User: The target is a glycosyl transferase family 28 C-terminal domain-containing protein from Pseudoalteromonas.

Target sequence: MIFVTVGTQLSFDRLVKQAENWALENNYTDIVFQVGSKGYKPLTGRSFEFISGKEADDYFNEASVVIGHAGMGTILSCLSEGKPLVVMPRLYTLNEHRNDHQLATYTKLKYLDGLFPADDELTLNNAINDALKSNSKSHAFNSRAPVEITDYIKSRIYSF

Starting minibinder: NKEELKELVADLFAEYVDELEEVLFGGGYGDEDDPETKKLFSRLIDAFFDYAVKELFEEGEDADIDDVIQVFIQLDNLRKEIFKEVFQ

Predicted complex (target, then binder):
């Protein structure tokens, strides 16, 4: 299945509509969309404005390909799990974000293994097709910090 | 090179801050937002940034992009733990 996520409450209709267009053109029906608050509602597949953290984890685990925004949560989750990510940045110039931080992140990271950059509909279509052909790789990322570091950081935050 | 990696960390951190602001405050915050939540957020961001700088740039070995990703994965997992403890 393909999981399309805009990551947060903020909608990203350009991504959702273009992913839907690809799905319709390819007769791909095993697709789930998390579209954000008041986001565009696709006519194919299943769609939700919001999903729980558990539901999101389940969809991330089931997905062969994730299609998402260039947010750190989405990027880090996909890299950590070795999931192919088709990634499109929100753009300030299109009123999709209050700044260009996603564009900066996208520009720096788009060449990493497991990321499939998309900056328009043509490149999105190519990126989805390439991601579906790719193999997921195991990454040797250590998901936990040492206990000493964790305790140090918590002590700075909690003010004991 | 080291300057390019510092630029990467700064860019990633700016996006990370944006995401956390959306989660905590709905996409930015002002005077009406909870002062204790603002304090916690500010302390978390400062502690995370200081740790990332120390781990990536103050050791004798040169870091690479995989080291940057590793640090951010660890920090985001710790952030999830902290949010569970504070915003339960």
């Amino acid at each position: 299945m393909i999981f399309v996520t805009v990551g947060t409450q903020l909608s990203f209709d350009r991504l959702v509509k273009q992913a839907e267009n690809w799905a319709l053109e390819n007769n791909y029906t095993d697709i789930v969309f998390q579209v954000g608050s008041k986001g565009y509602k696709p006519l194919t597949g299943r769609s939700f404005e919001f999903i729980s953290g558990k539901e999101a984890d389940d969809y991330f685990n089931e997905a062969s390909v994730v299609i998402g925004h260039a947010g750190m949560g989405t990027i880090l989750s996909c890299l950590s799990e070795g999931k192919p990510l088709v990634v499109m940045p929100r753009l300030y110039t299109l009123n999709e974000h209050r700044n260009d931080h996603q564009l900066a992140t996208y520009t720096k990271l788009k060449y990493l293994d497991g990321l499939f950059p998309a900056d328009d509909e043509l490149t999105l279509n190519n990126a989805i097709n390439d991601a579906l052909k790719s193999n997921s790789k195991s990454h040797a990322f250590n998901s936990r910090a040492p206990v000493e570091i964790t305790d140090y950081i918590k002590s700075r935050i909690y003010s004991f | 090179n080291k300057e390019e990696l510092k630029e990467l960390v700064a860019d990633l951190f700016a996006e990370y801050v944006d995401e956390l602001e959306e989660v905590l405050f709905g996409g930015g915050y002002g005077d009406e937002d909870d002062p204790e939540t603002k304090k916690l957020f500010s302390r978390l961001i400062d502690a995370f940034f200081d740790y990332a700088v120390k781990e990536l740039f103050e050791e004798g070995e040169d870091a690479d992009i995989d080291d940057v990703i590793q640090v951010f994965i660890q920090l985001d997992n710790l952030r999830k733990e902290i949010f569970k403890e504070v915003f339960q």

All structures and outcomes here are predicted, not measured.

Is my colleague right that changing the binder's leucine 12 to asparagine and leucine 40 to phenylalanine weakens binding?

Model: Yes, binding is predicted to be weaker. On the binder's first helix, Leu12 rests against target Met72, Thr105 and Leu109. Asn12 hydrogen-bonds to Thr105 but loses Leu109, while Phe40, on the second helix, improves contact with target Ile157. Lost hydrophobic packing may be the cost, though the two effects cannot be separated. Neither substitution is kept.

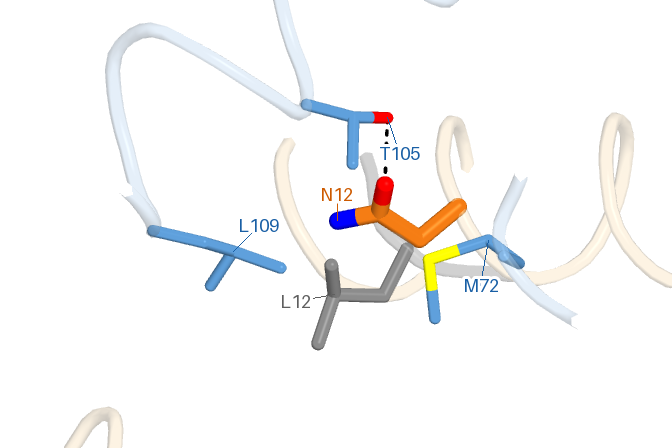
Leucine 12 to asparagine, with the old side chain gray, the new one orange, and target Met72, Thr105 and Leu109 blue. In every panel, a dashed line is a polar contact in that particular model; the text goes by what most predictions agree on, which may be fewer bonds.

User: Is the variant with aspartate 18 to alanine and leucine 40 to phenylalanine predicted to be the better binder?

Model: Yes, predicted better, and it becomes the running best. Ala18 still touches target His101 but gives up aspartate's hydrogen bonds and its salt bridge to target Arg98, which pairs with binder Glu22 instead. Phe40 again lies against target Ile157. That added packing may help, but neither substitution is tested alone.

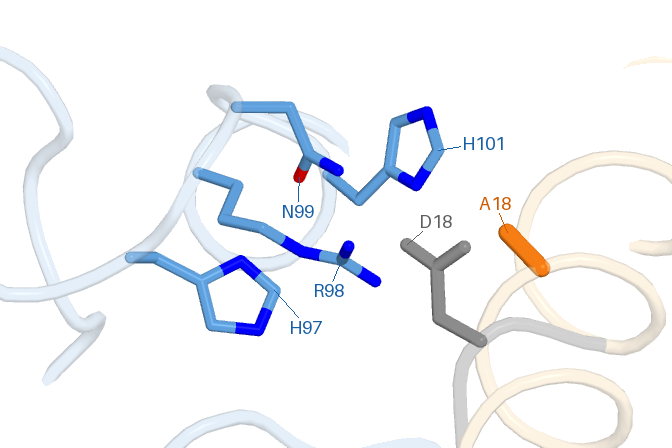
Aspartate 18 to alanine, with target His97, Arg98, Asn99 and His101.

User: Could phenylalanine 48 to leucine with glutamate 85 to aspartate weaken the interaction?

Model: Yes, it is predicted to, so both are dropped. The smaller Leu48 loses phenylalanine's hold on target Ile153 and Ile157. On the binder's third helix, Asp85 only grazes target Lys154 and Tyr158, where glutamate makes a salt bridge and a hydrogen bond.

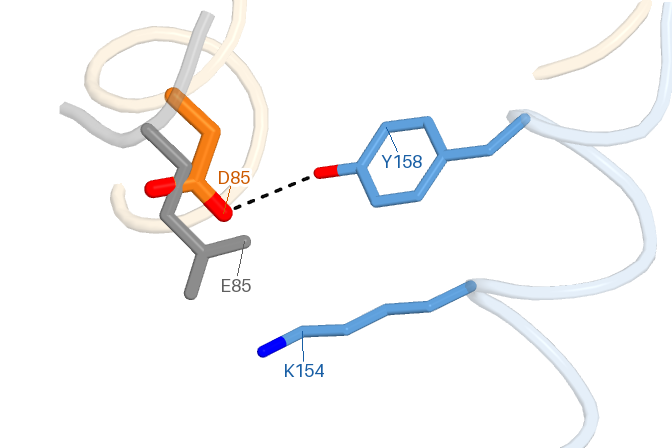
Glutamate 85 to aspartate, with target Lys154 and Tyr158.

User: Is glutamate 85 to aspartate alone worth synthesizing for tighter binding?

Model: Probably not; predicted binding looks unchanged, and Glu85 stays. Aspartate keeps the hydrogen bond to target Tyr158 but loses the bridge to Lys154. This points to Leu48 as the likelier problem in the previous variant.

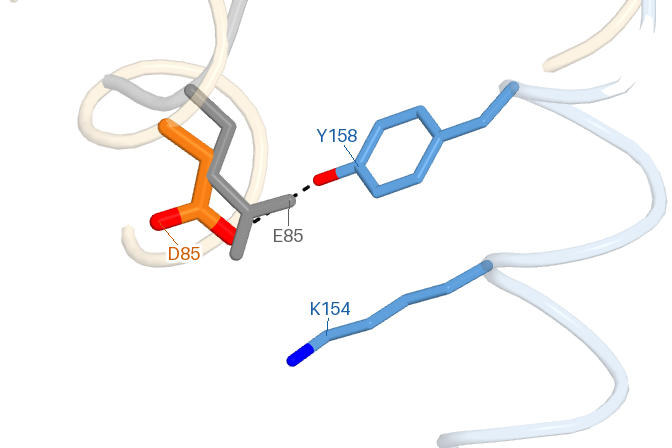
Glutamate 85 to aspartate, beside target Lys154 and Tyr158.

User: How's binding affected by leucine 12 to glutamate?

Model: Negatively, in the prediction, so Leu12 stays. Glutamate trades contacts with target Lys108 and Leu109 for contact with Met72 and hydrogen bonds to His101 and Thr105. These probably fail to repay the cost of burying a charge in a largely nonpolar patch.

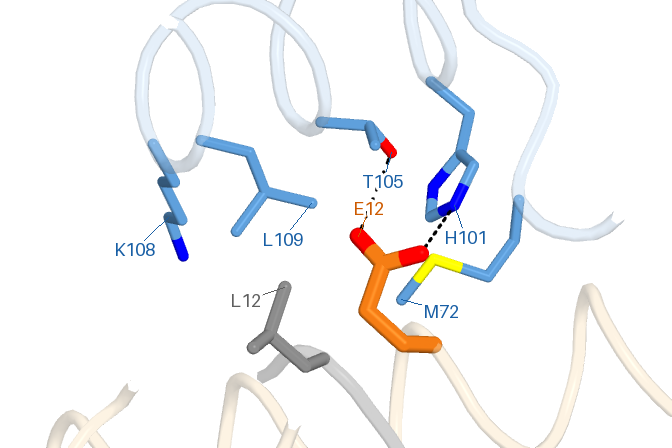
Leucine 12 to glutamate, with target Met72, His101, Thr105, Lys108 and Leu109.

User: Does the binder bind better with aspartate 50 to glutamate?

Model: No, it is predicted to bind about the same, and Asp50 stays. Either acid forms a salt bridge from the second helix to target Arg156, so extra length seems to add nothing.

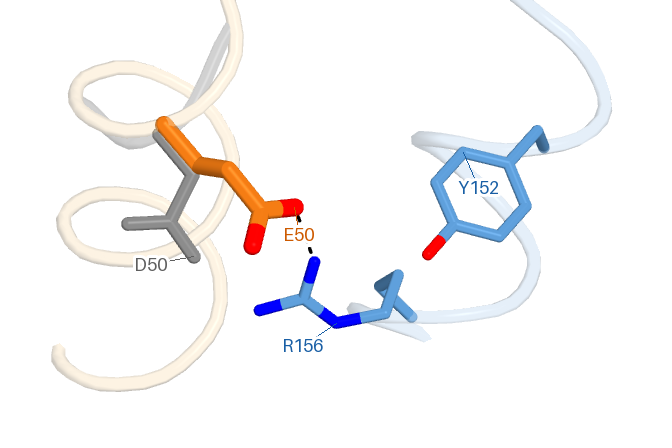
Aspartate 50 to glutamate, with target Tyr152 and Arg156.

User: My colleague expects poorer binding from glutamate 22 to lysine with phenylalanine 72 to tryptophan. Do you agree?

Model: Yes, predicted binding is far poorer, and neither is kept. Lys22 replaces a salt bridge to target Arg98 with a like charge nearby. On the third helix, the bulkier Trp72 keeps contact with target Leu76 but loses target Met72. Repulsion and a poorer fit could both contribute.

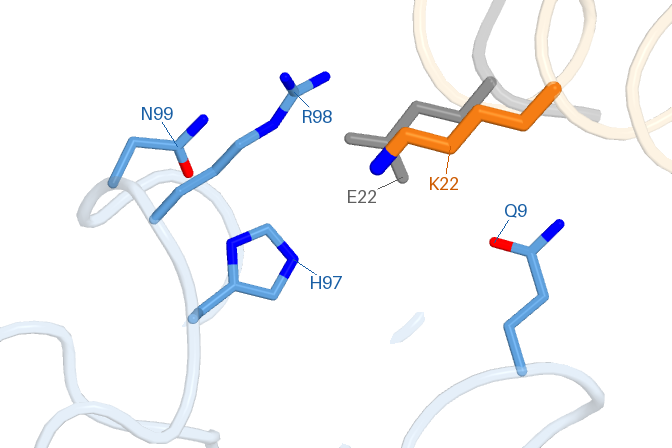
Glutamate 22 to lysine, with target Gln9, His97, Arg98 and Asn99.

User: Is the glutamate 15 to asparagine variant predicted to be the better binder?

Model: Yes, predicted better, and Asn15 joins the running best. Glu15, on the first helix, only leans on target His101. Asparagine keeps that contact, touches target Met72, and hydrogen-bonds to Thr105 and the Ala70 backbone. A short, neutral amide seems to suit this site. Nearby, binder Asp11 gains a salt bridge to target Lys108, while binder Glu22 loses its bridge to target Arg98.

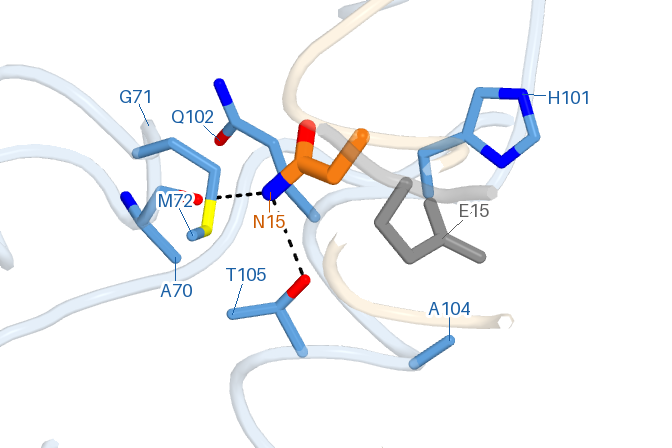
Glutamate 15 to asparagine, with target Ala70, Met72, His101 and Thr105.

User: Could leucine 8 to phenylalanine with glutamate 19 to lysine weaken the interaction?

Model: Yes, the predicted loss is large, so both are dropped. Phe8 adds contact with target Leu109, but binder Asp11 loses its bridge to target Lys108. Farther along the first helix, Lys19 forfeits glutamate's hydrogen bonds to the target backbone at Met72 and Gly73. Lysine's charged side chain cannot accept hydrogen bonds, which may matter, though Phe8 could share the blame.

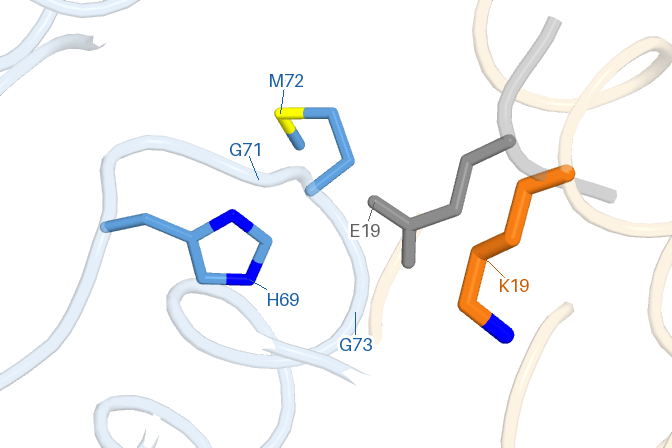
Glutamate 19 to lysine, with target His69, Gly71, Met72 and Gly73.

User: Is glutamate 85 to glutamine worth making if I want tighter binding?

Model: Probably not; computed binding is comparable, and Glu85 stays. Like aspartate alone, glutamine keeps the hydrogen bond to target Tyr158 without bridging to Lys154, again suggesting that this salt bridge is dispensable.

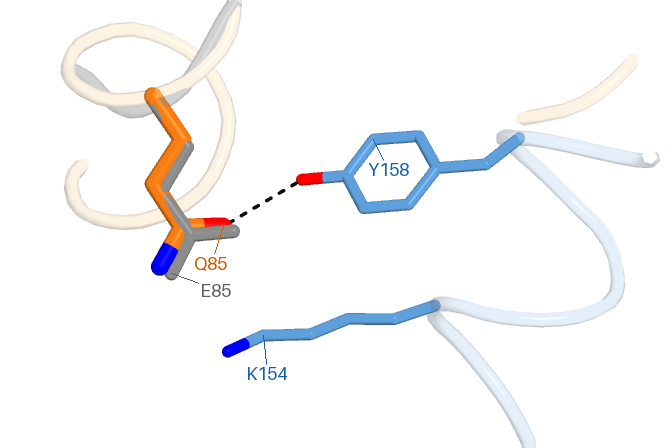
Glutamate 85 to glutamine, with target Lys154 and Tyr158.

User: How's binding affected by leucine 12 to lysine with leucine 78 to asparagine?

Model: Very negatively, by prediction, so both leucines stay. Binder Leu12 sits against target Met72, Thr105 and Leu109, and binder Leu78 against target Thr150, Ile153 and Lys154. The variant cannot be placed reliably on the target, so its contacts are unknown. Making two hydrophobic anchors polar is a plausible cause.

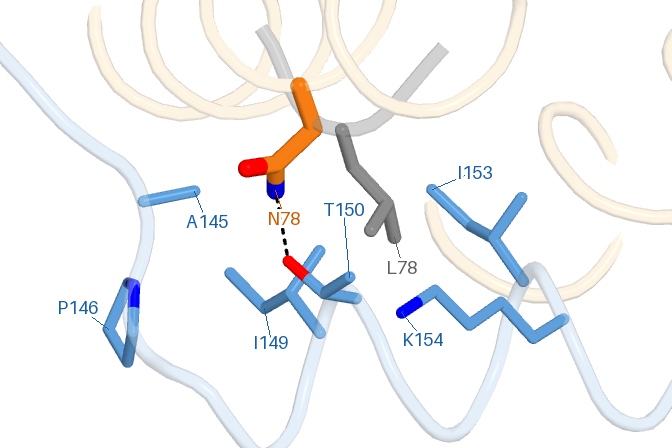
Leucine 78 to asparagine, with target Ile149, Thr150, Ile153 and Lys154.

User: Does the binder do better with glycine 26 to threonine and glutamine 74 to tyrosine?

Model: No, it is predicted to bind far worse, and neither is kept. Thr26 loses glycine's backbone hydrogen bond to target Gln9. On the third helix, Tyr74 lies along target Arg144, Ala145 and Pro146 but lacks glutamine's hydrogen bond to the Asn142 backbone. Either lost attachment to a target loop could matter.

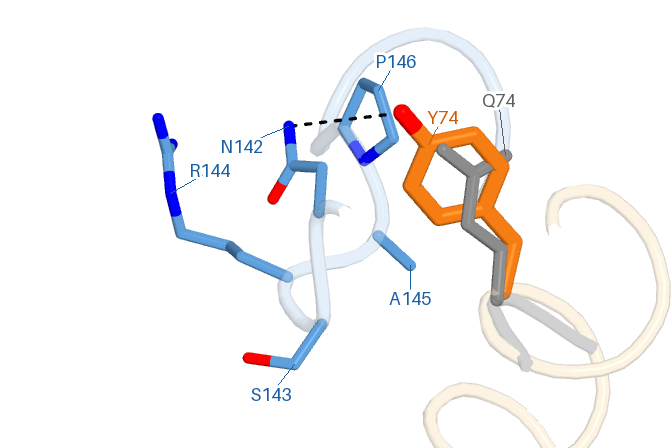
Glutamine 74 to tyrosine, with target Asn142 through Pro146.

User: Is it true, as my colleague thinks, that alanine 47 to tyrosine weakens binding?

Model: Yes, the prediction agrees, so Ala47 stays. This second-helix alanine fits against target Arg156 and Ile157. Tyrosine hydrogen-bonds to Arg156 but loses Ile157, and binder Asp50 loses its salt bridge to that arginine. The ring probably crowds a close-fitting site.

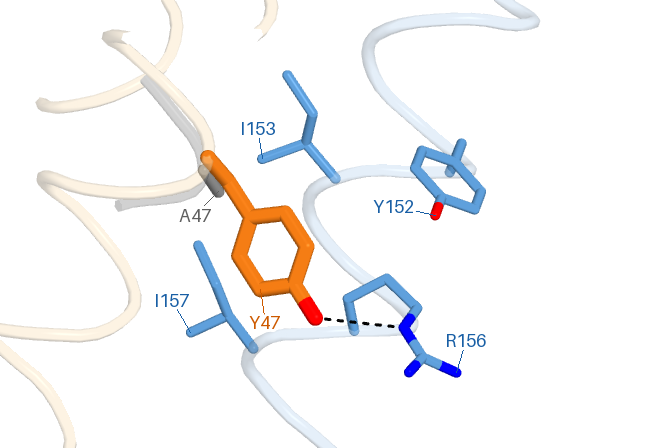
Alanine 47 to tyrosine, with target Tyr152, Ile153, Arg156 and Ile157.

User: Is glutamate 22 to methionine with phenylalanine 48 to leucine predicted to give a better binder?

Model: No, predicted worse, and both are dropped. Glu22 only brushes target His97, whereas methionine reaches target Leu10. Leu48 again loses target Ile153. Both variants containing Leu48 fare worse, suggesting that the ring's reach matters, although it is never changed alone.

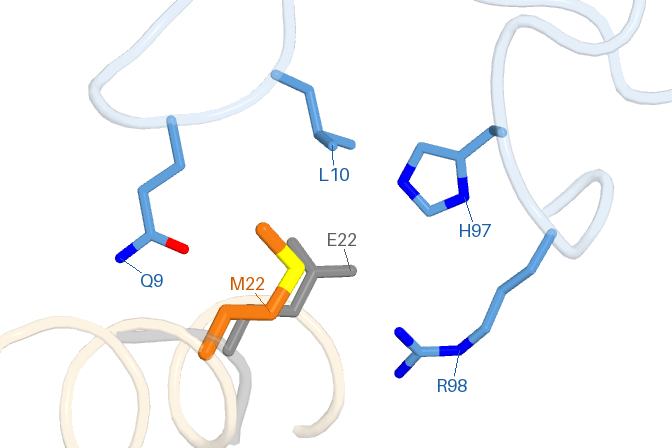
Glutamate 22 to methionine, with target Gln9, Leu10, His97 and Arg98.

User: Could asparagine 77 to glutamate weaken the interaction?

Model: Unlikely; it is expected to stay similar, and Asn77 remains. Glutamate loses the hydrogen bond to the target's Ser143 backbone and the contact with Arg144. Binder Gln74 gains a bond to that arginine's backbone, which may compensate.

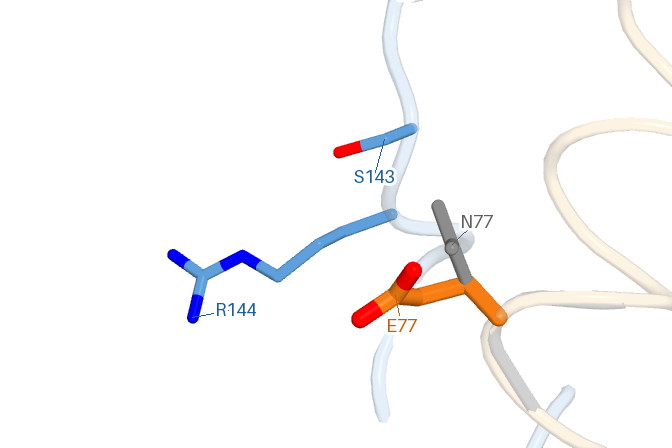
Asparagine 77 to glutamate, with target Ser143 and Arg144.

User: Is alanine 18 to aspartate with glutamate 19 to serine worth synthesizing for tighter binding?

Model: Yes, likely worth it: predicted binding improves, and both are kept. The restored Asp18 touches target His97, bridges to Arg98 and hydrogen-bonds to Asn99 and His101. Ser19 keeps the backbone bond to target Met72 but loses Gly73, while binder Asn15 adds packing against target Gln102 and Thr105. Since an earlier variant improves while losing Asp18, its value may depend on its neighbours, and neither substitution earns sole credit.

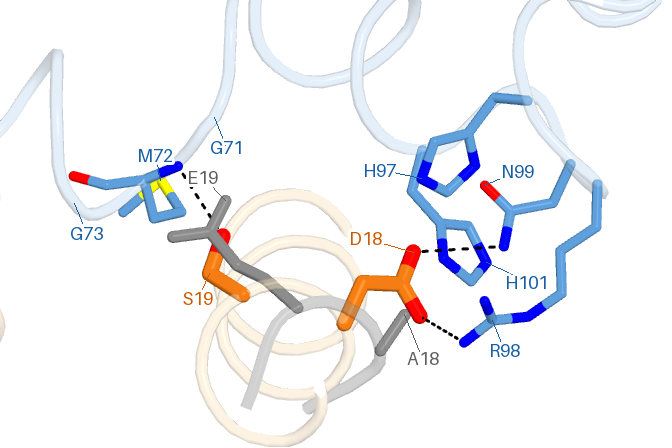
Alanine 18 to aspartate and glutamate 19 to serine, with target Met72, Gly73, His97, Arg98, Asn99 and His101.

User: Which design is best overall?

Model: That last variant, which is predicted to bind far better than the start, with a confidently modelled interface. Its net substitutions are glutamate 15 to asparagine, glutamate 19 to serine and leucine 40 to phenylalanine.

Final sequence: NKEELKELVADLFANYVDSLEEVLFGGGYGDEDDPETKKFFSRLIDAFFDYAVKELFEEGEDADIDDVIQVFIQLDNLRKEIFKEVFQ

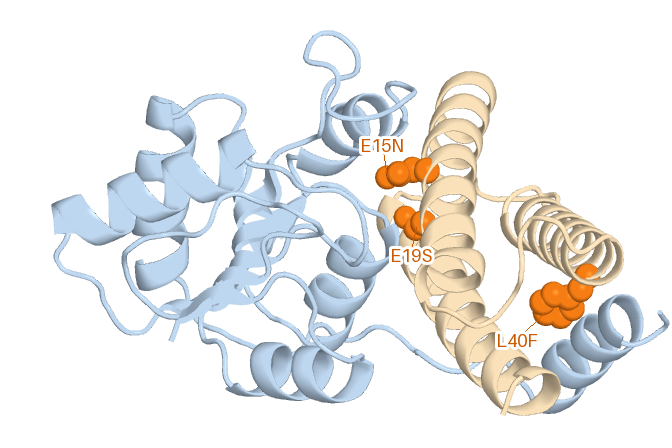
The final complex, with the target pale blue, the binder pale orange and side chains that differ from the start as orange spheres.

User: What does this target want from a binder?

Model: The predictions favor hydrophobic side chains on two patches. Binder Leu12 and Phe72 cover the area around target Met72, Leu76 and Leu109, while binder Phe40, Phe48 and Leu78 meet the target helix bearing Ile153 and Ile157, with a small residue at binder position 47.

Around these, they favor polar groups that bond to target loops: the binder's Asn15, the only gain isolated to one substitution, along with Asp18, Ser19 and Gln74. Binder positions 50, 77 and 85 tolerate the polar replacements tried.

They disfavor polar residues at binder position 12 and bulk at 47. On evidence from paired substitutions only, they also caution against lysine at 19 or 22, a smaller side chain at 48, a polar one at 78, and larger ones at 8, 26, 72 or 74.